User: The target is KDO 8-P phosphatase from Alphaproteobacteria.

Target sequence: MSIEENKRTLRPLGPDPVFRRIRLLCCDVDGVLTDGGLYFDRNGIAMLRFHVRDGHGLKSVMAAGIEICFISQSRNEIISARATALGVRHCYTGVDDKLEPVLELARRGGYGLDSVCHIADDLNDLTLLRAVGVAVTVPSSCLEVRQHCHFMTSADGGRGAVRELCDAILVSWDL

Starting minibinder: MEDIVIDIDDFDALRKIFGMKDFDFSGLVLFDDDEEYIVFNKKNKTFFLIEKDDGRLFIQPLN

Structure prediction before any mutation:
Amino acid sequence: MSIEENKRTLRPLGPDPVFRRIRLLCCDVDGVLTDGGLYFDRNGIAMLRFHVRDGHGLKSVMAAGIEICFISQSRNEIISARATALGVRHCYTGVDDKLEPVLELARRGGYGLDSVCHIADDLNDLTLLRAVGVAVTVPSSCLEVRQHCHFMTSADGGRGAVRELCDAILVSWDL
Amino acid sequence: MEDIVIDIDDFDALRKIFGMKDFDFSGLVLFDDDEEYIVFNKKNKTFFLIEKDDGRLFIQPLN
């Protein structure tokens, strides 16, 4: 495989025909739905901060018939609570291999990874980002992550990045 | 109606509702209305959703 075949041309996120085939939007949590901030008491992580507009965006995408998946290496119980509060039915926490649960979810849905969009910010997502049909990152991501993504949001993680992606997907369906 | 509504700076009420004597809630005052929070009390296994609007917190138990 040539070096050129492994690289993608990163573009600013915007409406694009590629979003019309998306059946699953998969989101990393830390640094994507949050800004990566963790709030501790003496018993561990006690609070996470989310963005209201991300929640609205995710609900709109689900209402349009696109499935949502939260997927995280973290075992933080707040992640599952967020998924439940939003009505997100697919939530995987404590996951080291993010590709495997997403492959299984796509297989059950009757579509391939070319119909999956994944948004992530860090190196532990590279295997999944390289495998999905649409890979999206955020401004805080490192160069290696960016090299494997098609789009970058203008808003950063925890500051509306997921809402921006949801809007781009929905607008693309109208085009 | 299940929501509890308190003034954003009523830290004594926050500590009582969440059962968290050691947590510093003062950071909630500084955040924008576009933010929402999930608080987890590990001792009681309770989750709360917090929304902020116009100097007030709207607190909903999740379980």

Advisor: All structures here are computed, and every judgment about binding comes from a predicted interface rather than a measurement.

User: What does Phe40Tyr/Lys42Trp do to the starting binder?

Advisor: Binder Phe40 lies against the target's Glu77 and Ile78 and makes a backbone hydrogen bond to its Ala46, while loop residue Lys42 grazes target Gly44 and Ile45. Predicted affinity falls, and the variant has no reliable placement on the target. The added hydroxyl or the bulky indole may fit poorly, but their effects can't be separated. The starting sequence remains the working design.

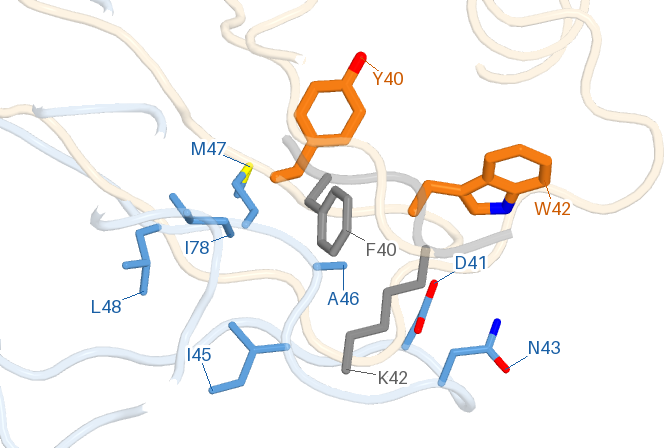
Phe40Tyr/Lys42Trp overlaid on the starting pose near target Ile45, Ala46 and Ile78, with old side chains gray, new ones orange and target residues blue. Each close-up shows one of several predicted models, with close polar atoms joined by dashes; a bond that most other predictions lack is treated as absent in the text.

User: What about Phe11Tyr/Glu35Ala/Lys42His?

Advisor: Phe11, in the binder's first helix, has no consistent target contact. Glu35, on its second strand, forms a salt bridge with target Arg49, and Lys42 sits at the interface's edge. The predicted effect is negative, and the binding mode becomes uncertain. Any of the three could be responsible, and none is kept.

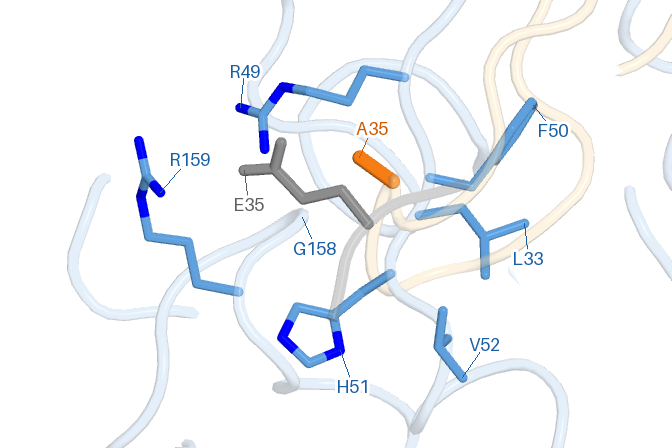
Glu35Ala overlaid on the starting pose, near target Arg49, Phe50 and His51.

User: And Ile38Asn alone?

Advisor: Ile38 makes a backbone hydrogen bond to target Leu48, and its side chain nestles among the target's Phe50, Ile78, Ala81 and Arg82. The mutation is predicted to be damaging, leaving no dependable model of the complex. A polar amide probably pays to shed water in this largely nonpolar pocket and gains little back. Isoleucine stays.

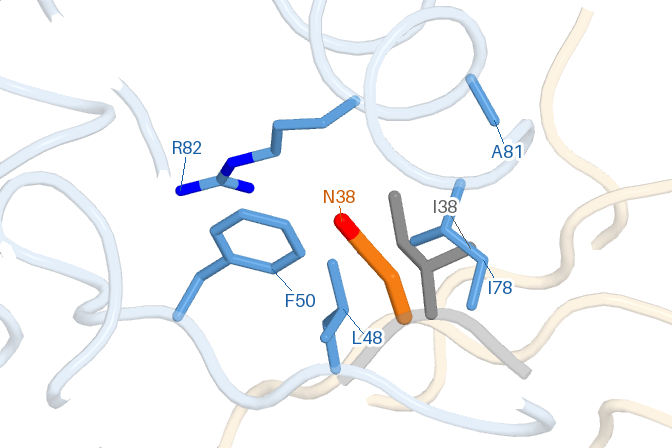
Ile38Asn overlaid on the starting pose, among target Phe50, Ile78, Ala81 and Arg82.

User: How does Asp22Glu fare?

Advisor: Asp22 is in a binder loop and only brushes target Arg42. Predicted affinity decreases, with no convincing docked arrangement, so aspartate is retained. The charge is unchanged, and so faint a contact doesn't explain the loss.

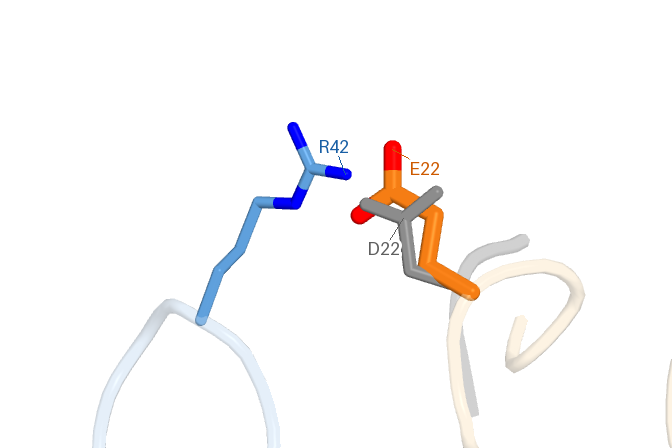
Asp22Glu beside target Arg42.

User: What happens with Asp34Leu/Tyr37Phe/Lys42His?

Advisor: Asp34 rests on target His51 and makes a backbone hydrogen bond to Val52. Tyr37 lies over the target's Met47 and Arg49, and Lys42 is again the peripheral loop residue. Together the mutations lower predicted affinity and leave the binder's position unresolved, so they are dropped. His42 is shared with an earlier unfavorable variant, which makes it a suspect without isolating it.

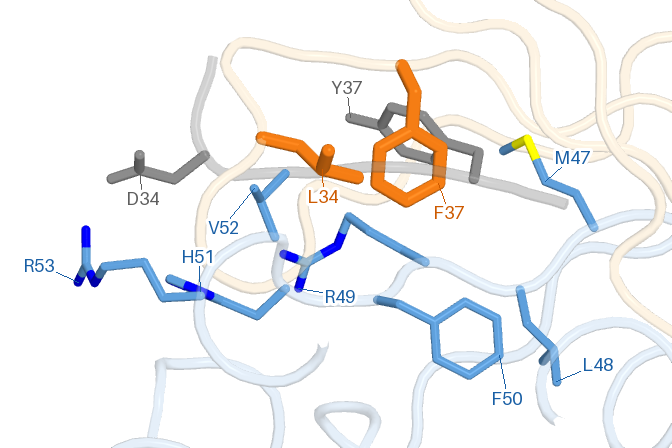
Asp34Leu and Tyr37Phe overlaid on the starting pose, along target Met47, Arg49, His51 and Val52.

User: What if the only mutation is Asp34Glu?

Advisor: This lengthens the acid that rests on target His51. It is predicted to be tolerated, with affinity about level. Glu34 preserves the backbone bond to target Val52 and adds a hydrogen bond to His51 and a salt bridge with Arg53. Competition from water may cancel the value of these polar contacts. The working design keeps Asp34.

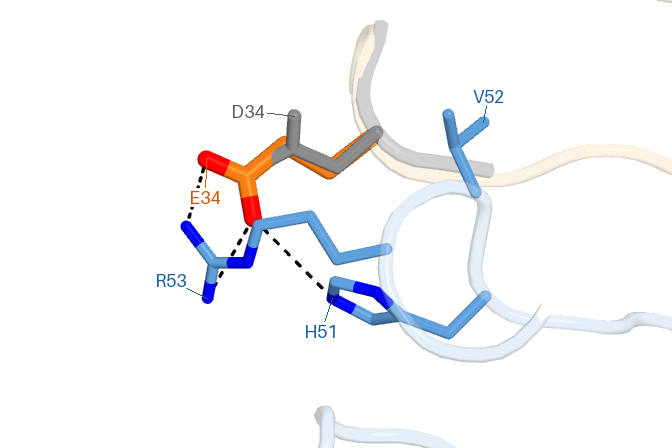
Asp34Glu with target His51, Val52 and Arg53.

User: What is the prediction for Asp33Asn/Phe47Leu?

Advisor: Loop residue Asp33 hardly reaches target Val52, whereas Phe47, on the binder's third strand, covers the target's helical Glu77, Ile78 and Ala81. Predicted affinity falls, and no trustworthy complex emerges. Leucine may cover that helix less fully than the ring does, although the lost charge at 33 could also matter. Neither mutation is adopted.

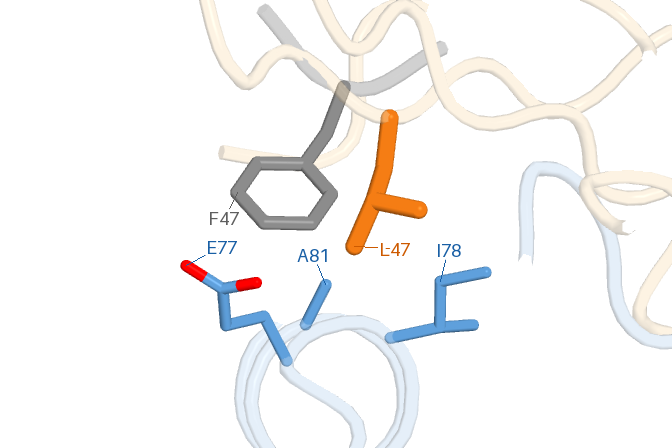
Phe47Leu overlaid on the starting pose, facing target Glu77, Ile78 and Ala81.

User: How about Phe23Arg?

Advisor: The binder's Phe23 leans from a loop onto target Phe40 and Asp41. The predicted effect is negative, and the binder has no well-defined position. Arginine could in principle pair with that aspartate, but the site seems to prefer a nonpolar side chain. Phenylalanine remains.

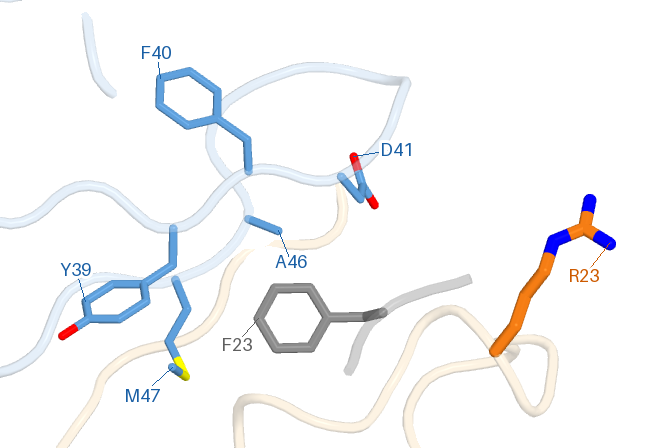
Phe23Arg overlaid on the starting pose, near target Phe40, Asp41 and Met47.

User: And Val39Gln?

Advisor: Val39, on the binder's second strand, touches target Met47. Glutamine is predicted to be damaging, with no credible binding geometry, and is discarded. Valine favors strand structure and offers methionine a nonpolar surface, and a flexible, polar side chain probably serves both purposes less well.

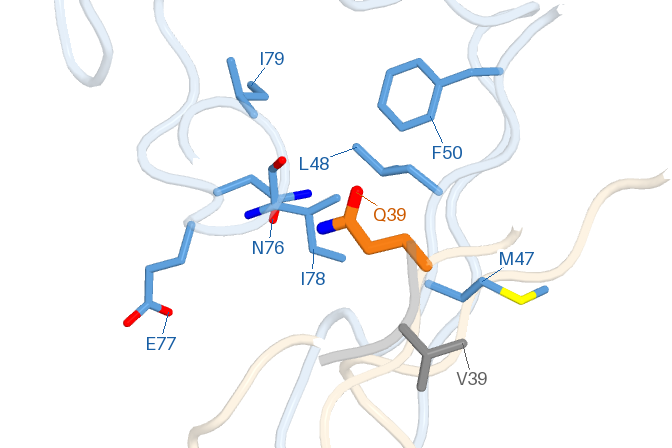
Val39Gln overlaid on the starting pose, near target Met47 and Leu48.

User: What does Glu35Ala/Phe40Leu do?

Advisor: Binder Glu35 holds the salt bridge to target Arg49, and binder Phe40 lies against target Glu77 and Ile78. Predicted affinity rises, making this the working design.

Ala35 still touches Arg49, whose salt bridge passes to binder Asp32. Leu40 keeps the ring's partners and the backbone bond to target Ala46, and binder Lys45 gains a salt bridge with Glu77. Meanwhile, binder Glu36 and Leu62 lose their packing against target Arg82 and Ala85, respectively. Leucine may fit the helix more comfortably, but neither mutation can be credited alone. Glu35's salt bridge is evidently dispensable here.

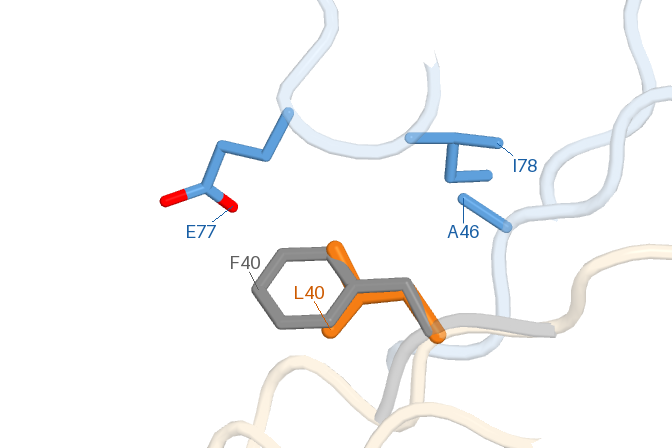
Phe40Leu with target Ala46, Glu77 and Ile78.

User: What about Lys42His by itself?

Advisor: In the new working design, Lys42 contacts the target's Phe40 and Gly44 and makes a backbone hydrogen bond to that glycine. Predicted affinity decreases sharply, and the complex can't be modelled reliably. A short, mostly neutral ring may be unable to replace lysine's reach and charge. Lysine stays, and the result suggests that histidine contributed to both earlier losses that included it.

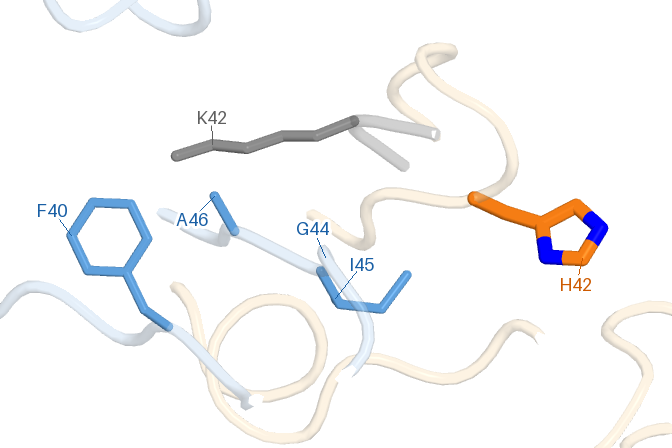
Lys42His overlaid on the working design's pose, near target Phe40, Gly44 and Ile45.

User: How does Asp33Glu compare?

Advisor: Asp33 has only a glancing contact with target Val52. Predicted affinity is essentially unchanged. Glutamate is just as marginal at the interface, so the extra length likely finds nothing useful. The mutation isn't carried forward.

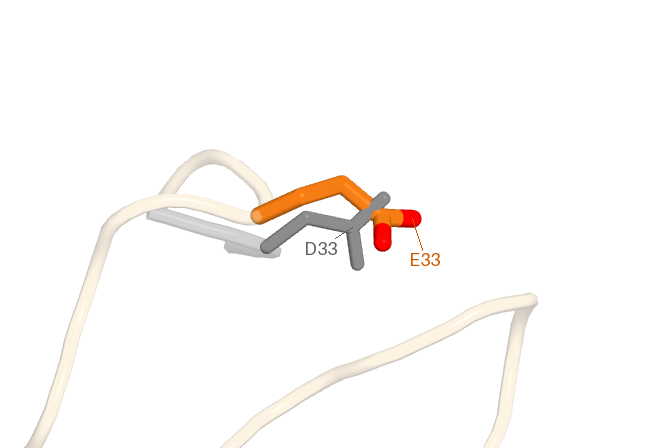
Asp33Glu, with no target residue close enough to be drawn.

User: And Phe23Ile?

Advisor: Phe23 now rests against target Asp41 and Ile45. Isoleucine is predicted to be tolerated, bringing no clear gain or loss, even though it merely skims the target's Asp41 and Asn43. Given the earlier arginine result, nonpolar character may matter more here than the ring's particular contacts. The working design retains Phe23.

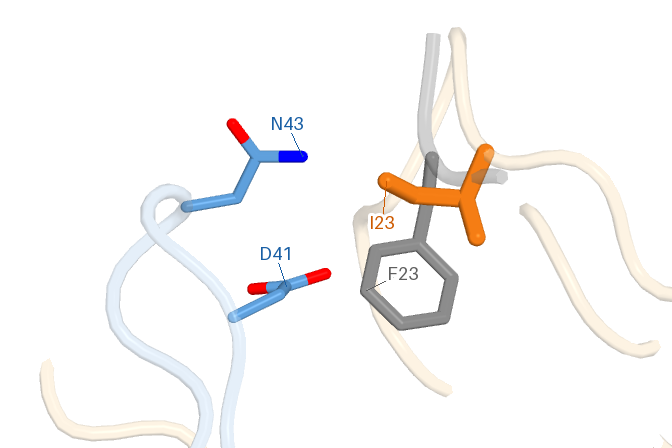
Phe23Ile near target Asp41 and Asn43, with the previous binder overlaid on the new pose.

User: What comes of Glu51Arg?

Advisor: Glu51 belongs to the binder's third strand and has no persistent contact with the target. Predicted affinity increases, and the mutation joins the working design. Arg51 has no lasting target contact either, so the interface doesn't explain the gain. Reduced repulsion within this acidic binder is one possibility.

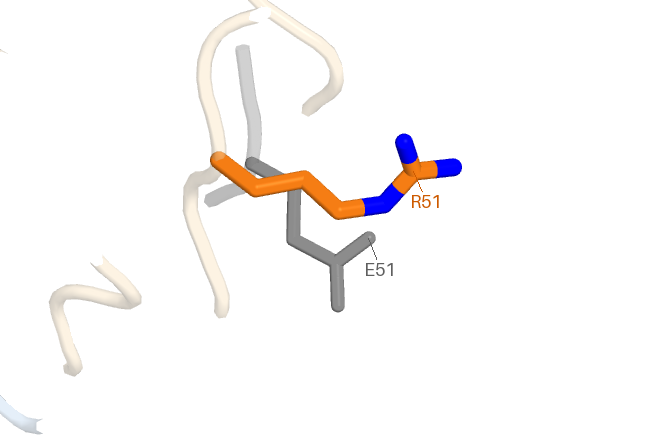
Glu51Arg, with no target residue near enough to show.

User: What about Gly27Ser/Phe31Asp/Tyr37Trp?

Advisor: Neither Gly27, in the binder's second helix, nor Phe31, in a loop, engages the target consistently. Tyr37 lies across target Met47 and Arg49. The combination is predicted to be advantageous, and all three mutations are kept.

Ser27 meets target Tyr39, and Asp31 forms a salt bridge with Arg49. Trp37 spans the target's Tyr39, Met47, Leu48 and Arg49, while binder Leu28 loses touch with Met47. The broader ring and another acid beside the arginine both look useful, though their shares are unknown.

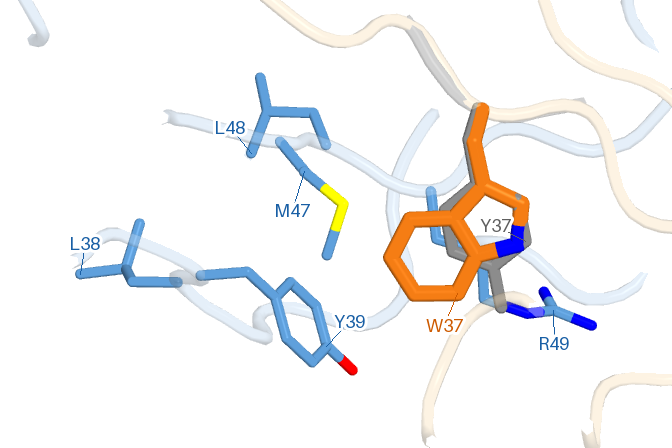
Tyr37Trp with target Tyr39, Met47, Leu48 and Arg49.

User: How does Asp34Met/Lys45Ser fare?

Advisor: Asp34 sits on target His51 with its backbone bonded to Val52, and Lys45, on the binder's third strand, pairs with target Glu77. The predicted effect is positive, so this becomes the working design.

Met34 keeps the backbone bond and lies along both His51 and Arg53, while Ser45 gives up the salt bridge. Elsewhere, binder Leu28 regains target Met47, Lys42 meets target Asn43, and Phe23 trades target Ile45 for Ala46. Binder Met20 loses its contacts with Asn43 and Ile45. Methionine's flexible, nonpolar chain may suit the histidine ring and arginine stem, but serine or the surrounding shifts could account for the gain.

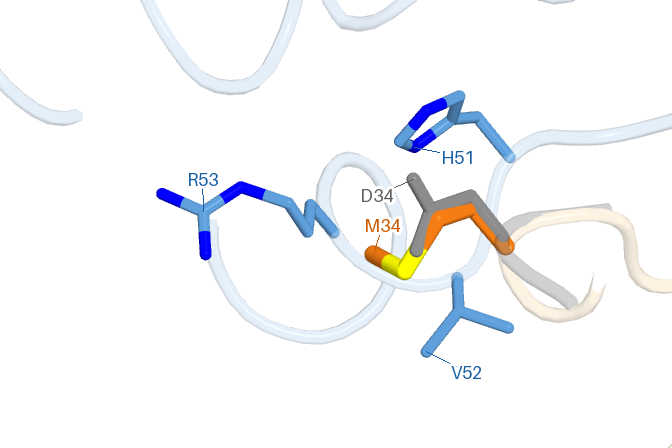
Asp34Met with target His51, Val52 and Arg53.

User: What does Phe23Tyr/Asp33Gly/Met34Arg do?

Advisor: Phe23 now contacts the target's Phe40, Asp41, Ala46 and Met47. Asp33 grazes target Val52, and Met34 covers His51 and Arg53. Predicted affinity falls steeply, with no dependable bound structure, so the working design stands. Arg34 could repel target Arg53, glycine could loosen the loop, and tyrosine puts a hydroxyl into a mostly nonpolar patch. The variant doesn't distinguish among these.

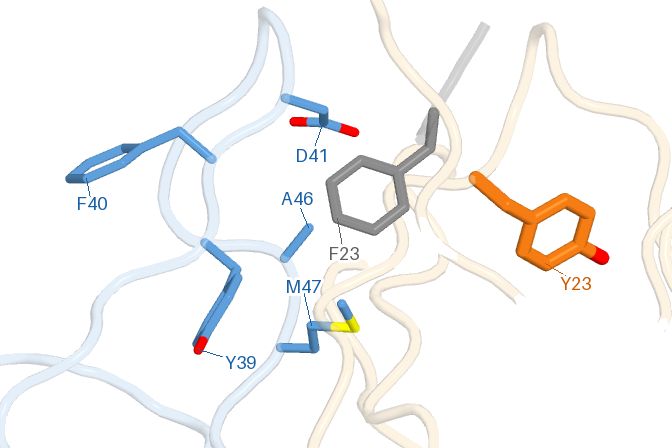
Phe23Tyr overlaid on the working design's pose, near target Phe40, Asp41, Ala46 and Met47.

User: And Met34Glu/Val39Ala?

Advisor: Met34 lies along target His51 and Arg53, and Val39 touches target Met47. Predicted affinity decreases, and neither mutation is kept.

Glu34 again hydrogen-bonds to His51 and pairs with Arg53, and Ala39 still reaches Met47. Binder Met20 and Asn41 pick up target Ile45, and Lys42 regains its backbone bond to target Gly44. However, binder Phe23, Ser27 and Leu28 lose target Ala46, Tyr39 and Met47, respectively. The new polar contacts apparently don't repay the lost packing, though either mutation could be the cause.

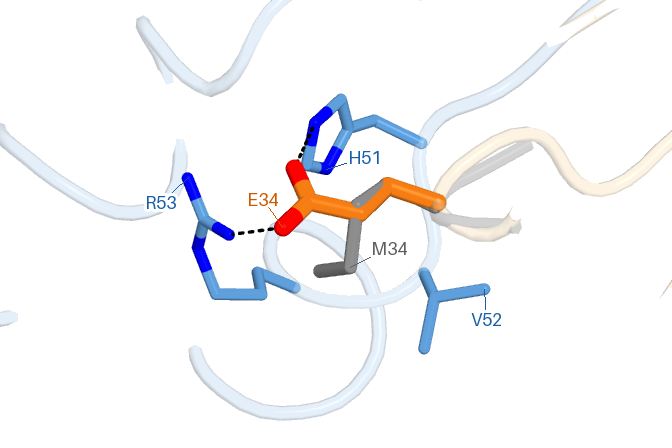
Met34Glu with target His51, Val52 and Arg53.

User: Which design is best overall, and what does this target want?

Advisor: The best carries Gly27Ser/Phe31Asp/Asp34Met/Glu35Ala/Tyr37Trp/Phe40Leu/Lys45Ser/Glu51Arg. Its interface is modelled with confidence, and its predicted affinity is far above the starting binder's.

Final sequence: MEDIVIDIDDFDALRKIFGMKDFDFSSLVLDDDMAEWIVLNKKNSTFFLIRKDDGRLFIQPLN

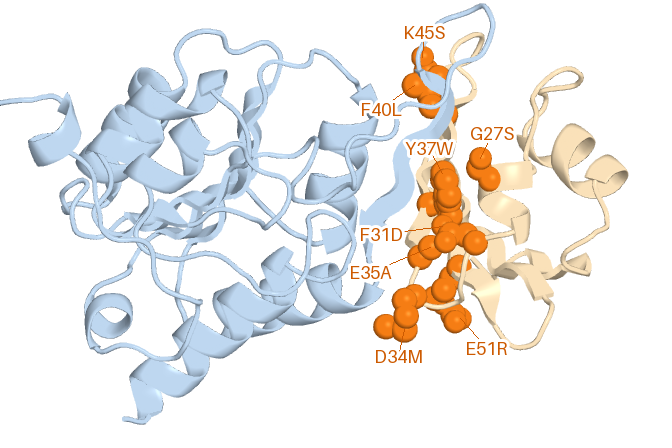
The whole final complex, with the target pale blue, the binder pale orange and side chains that differ from the start as orange spheres.

The predictions favor a binder strand paired with the target's, with backbone hydrogen bonds from binder positions 34, 36, 38 and 40 to target Val52, Phe50, Leu48 and Ala46. On one face, nonpolar Ile38, Leu40 and Phe47 cover the target helix around Ile78 and Ala81, and Glu36 pairs with its Arg82. On the other, a broad aromatic at 37 and valine at 39 meet target Met47, supported by Leu28 and a nonpolar residue at 23.

Around this core, the favored design has acids at 31 and 32 for target Arg49, methionine at 34, lysine at 42 and arginine at 51, away from the interface. Several of these choices arrived in combination, so their individual value is uncertain.

The predictions argue against polar side chains at 38 and 39, arginine at 23, histidine at 42 and glutamate at 22. They also give little reason to add salt bridges at the expense of packing, since one gained at 34 brings no predicted benefit, and those at 35 and 45 disappear in variants whose predicted affinity rises.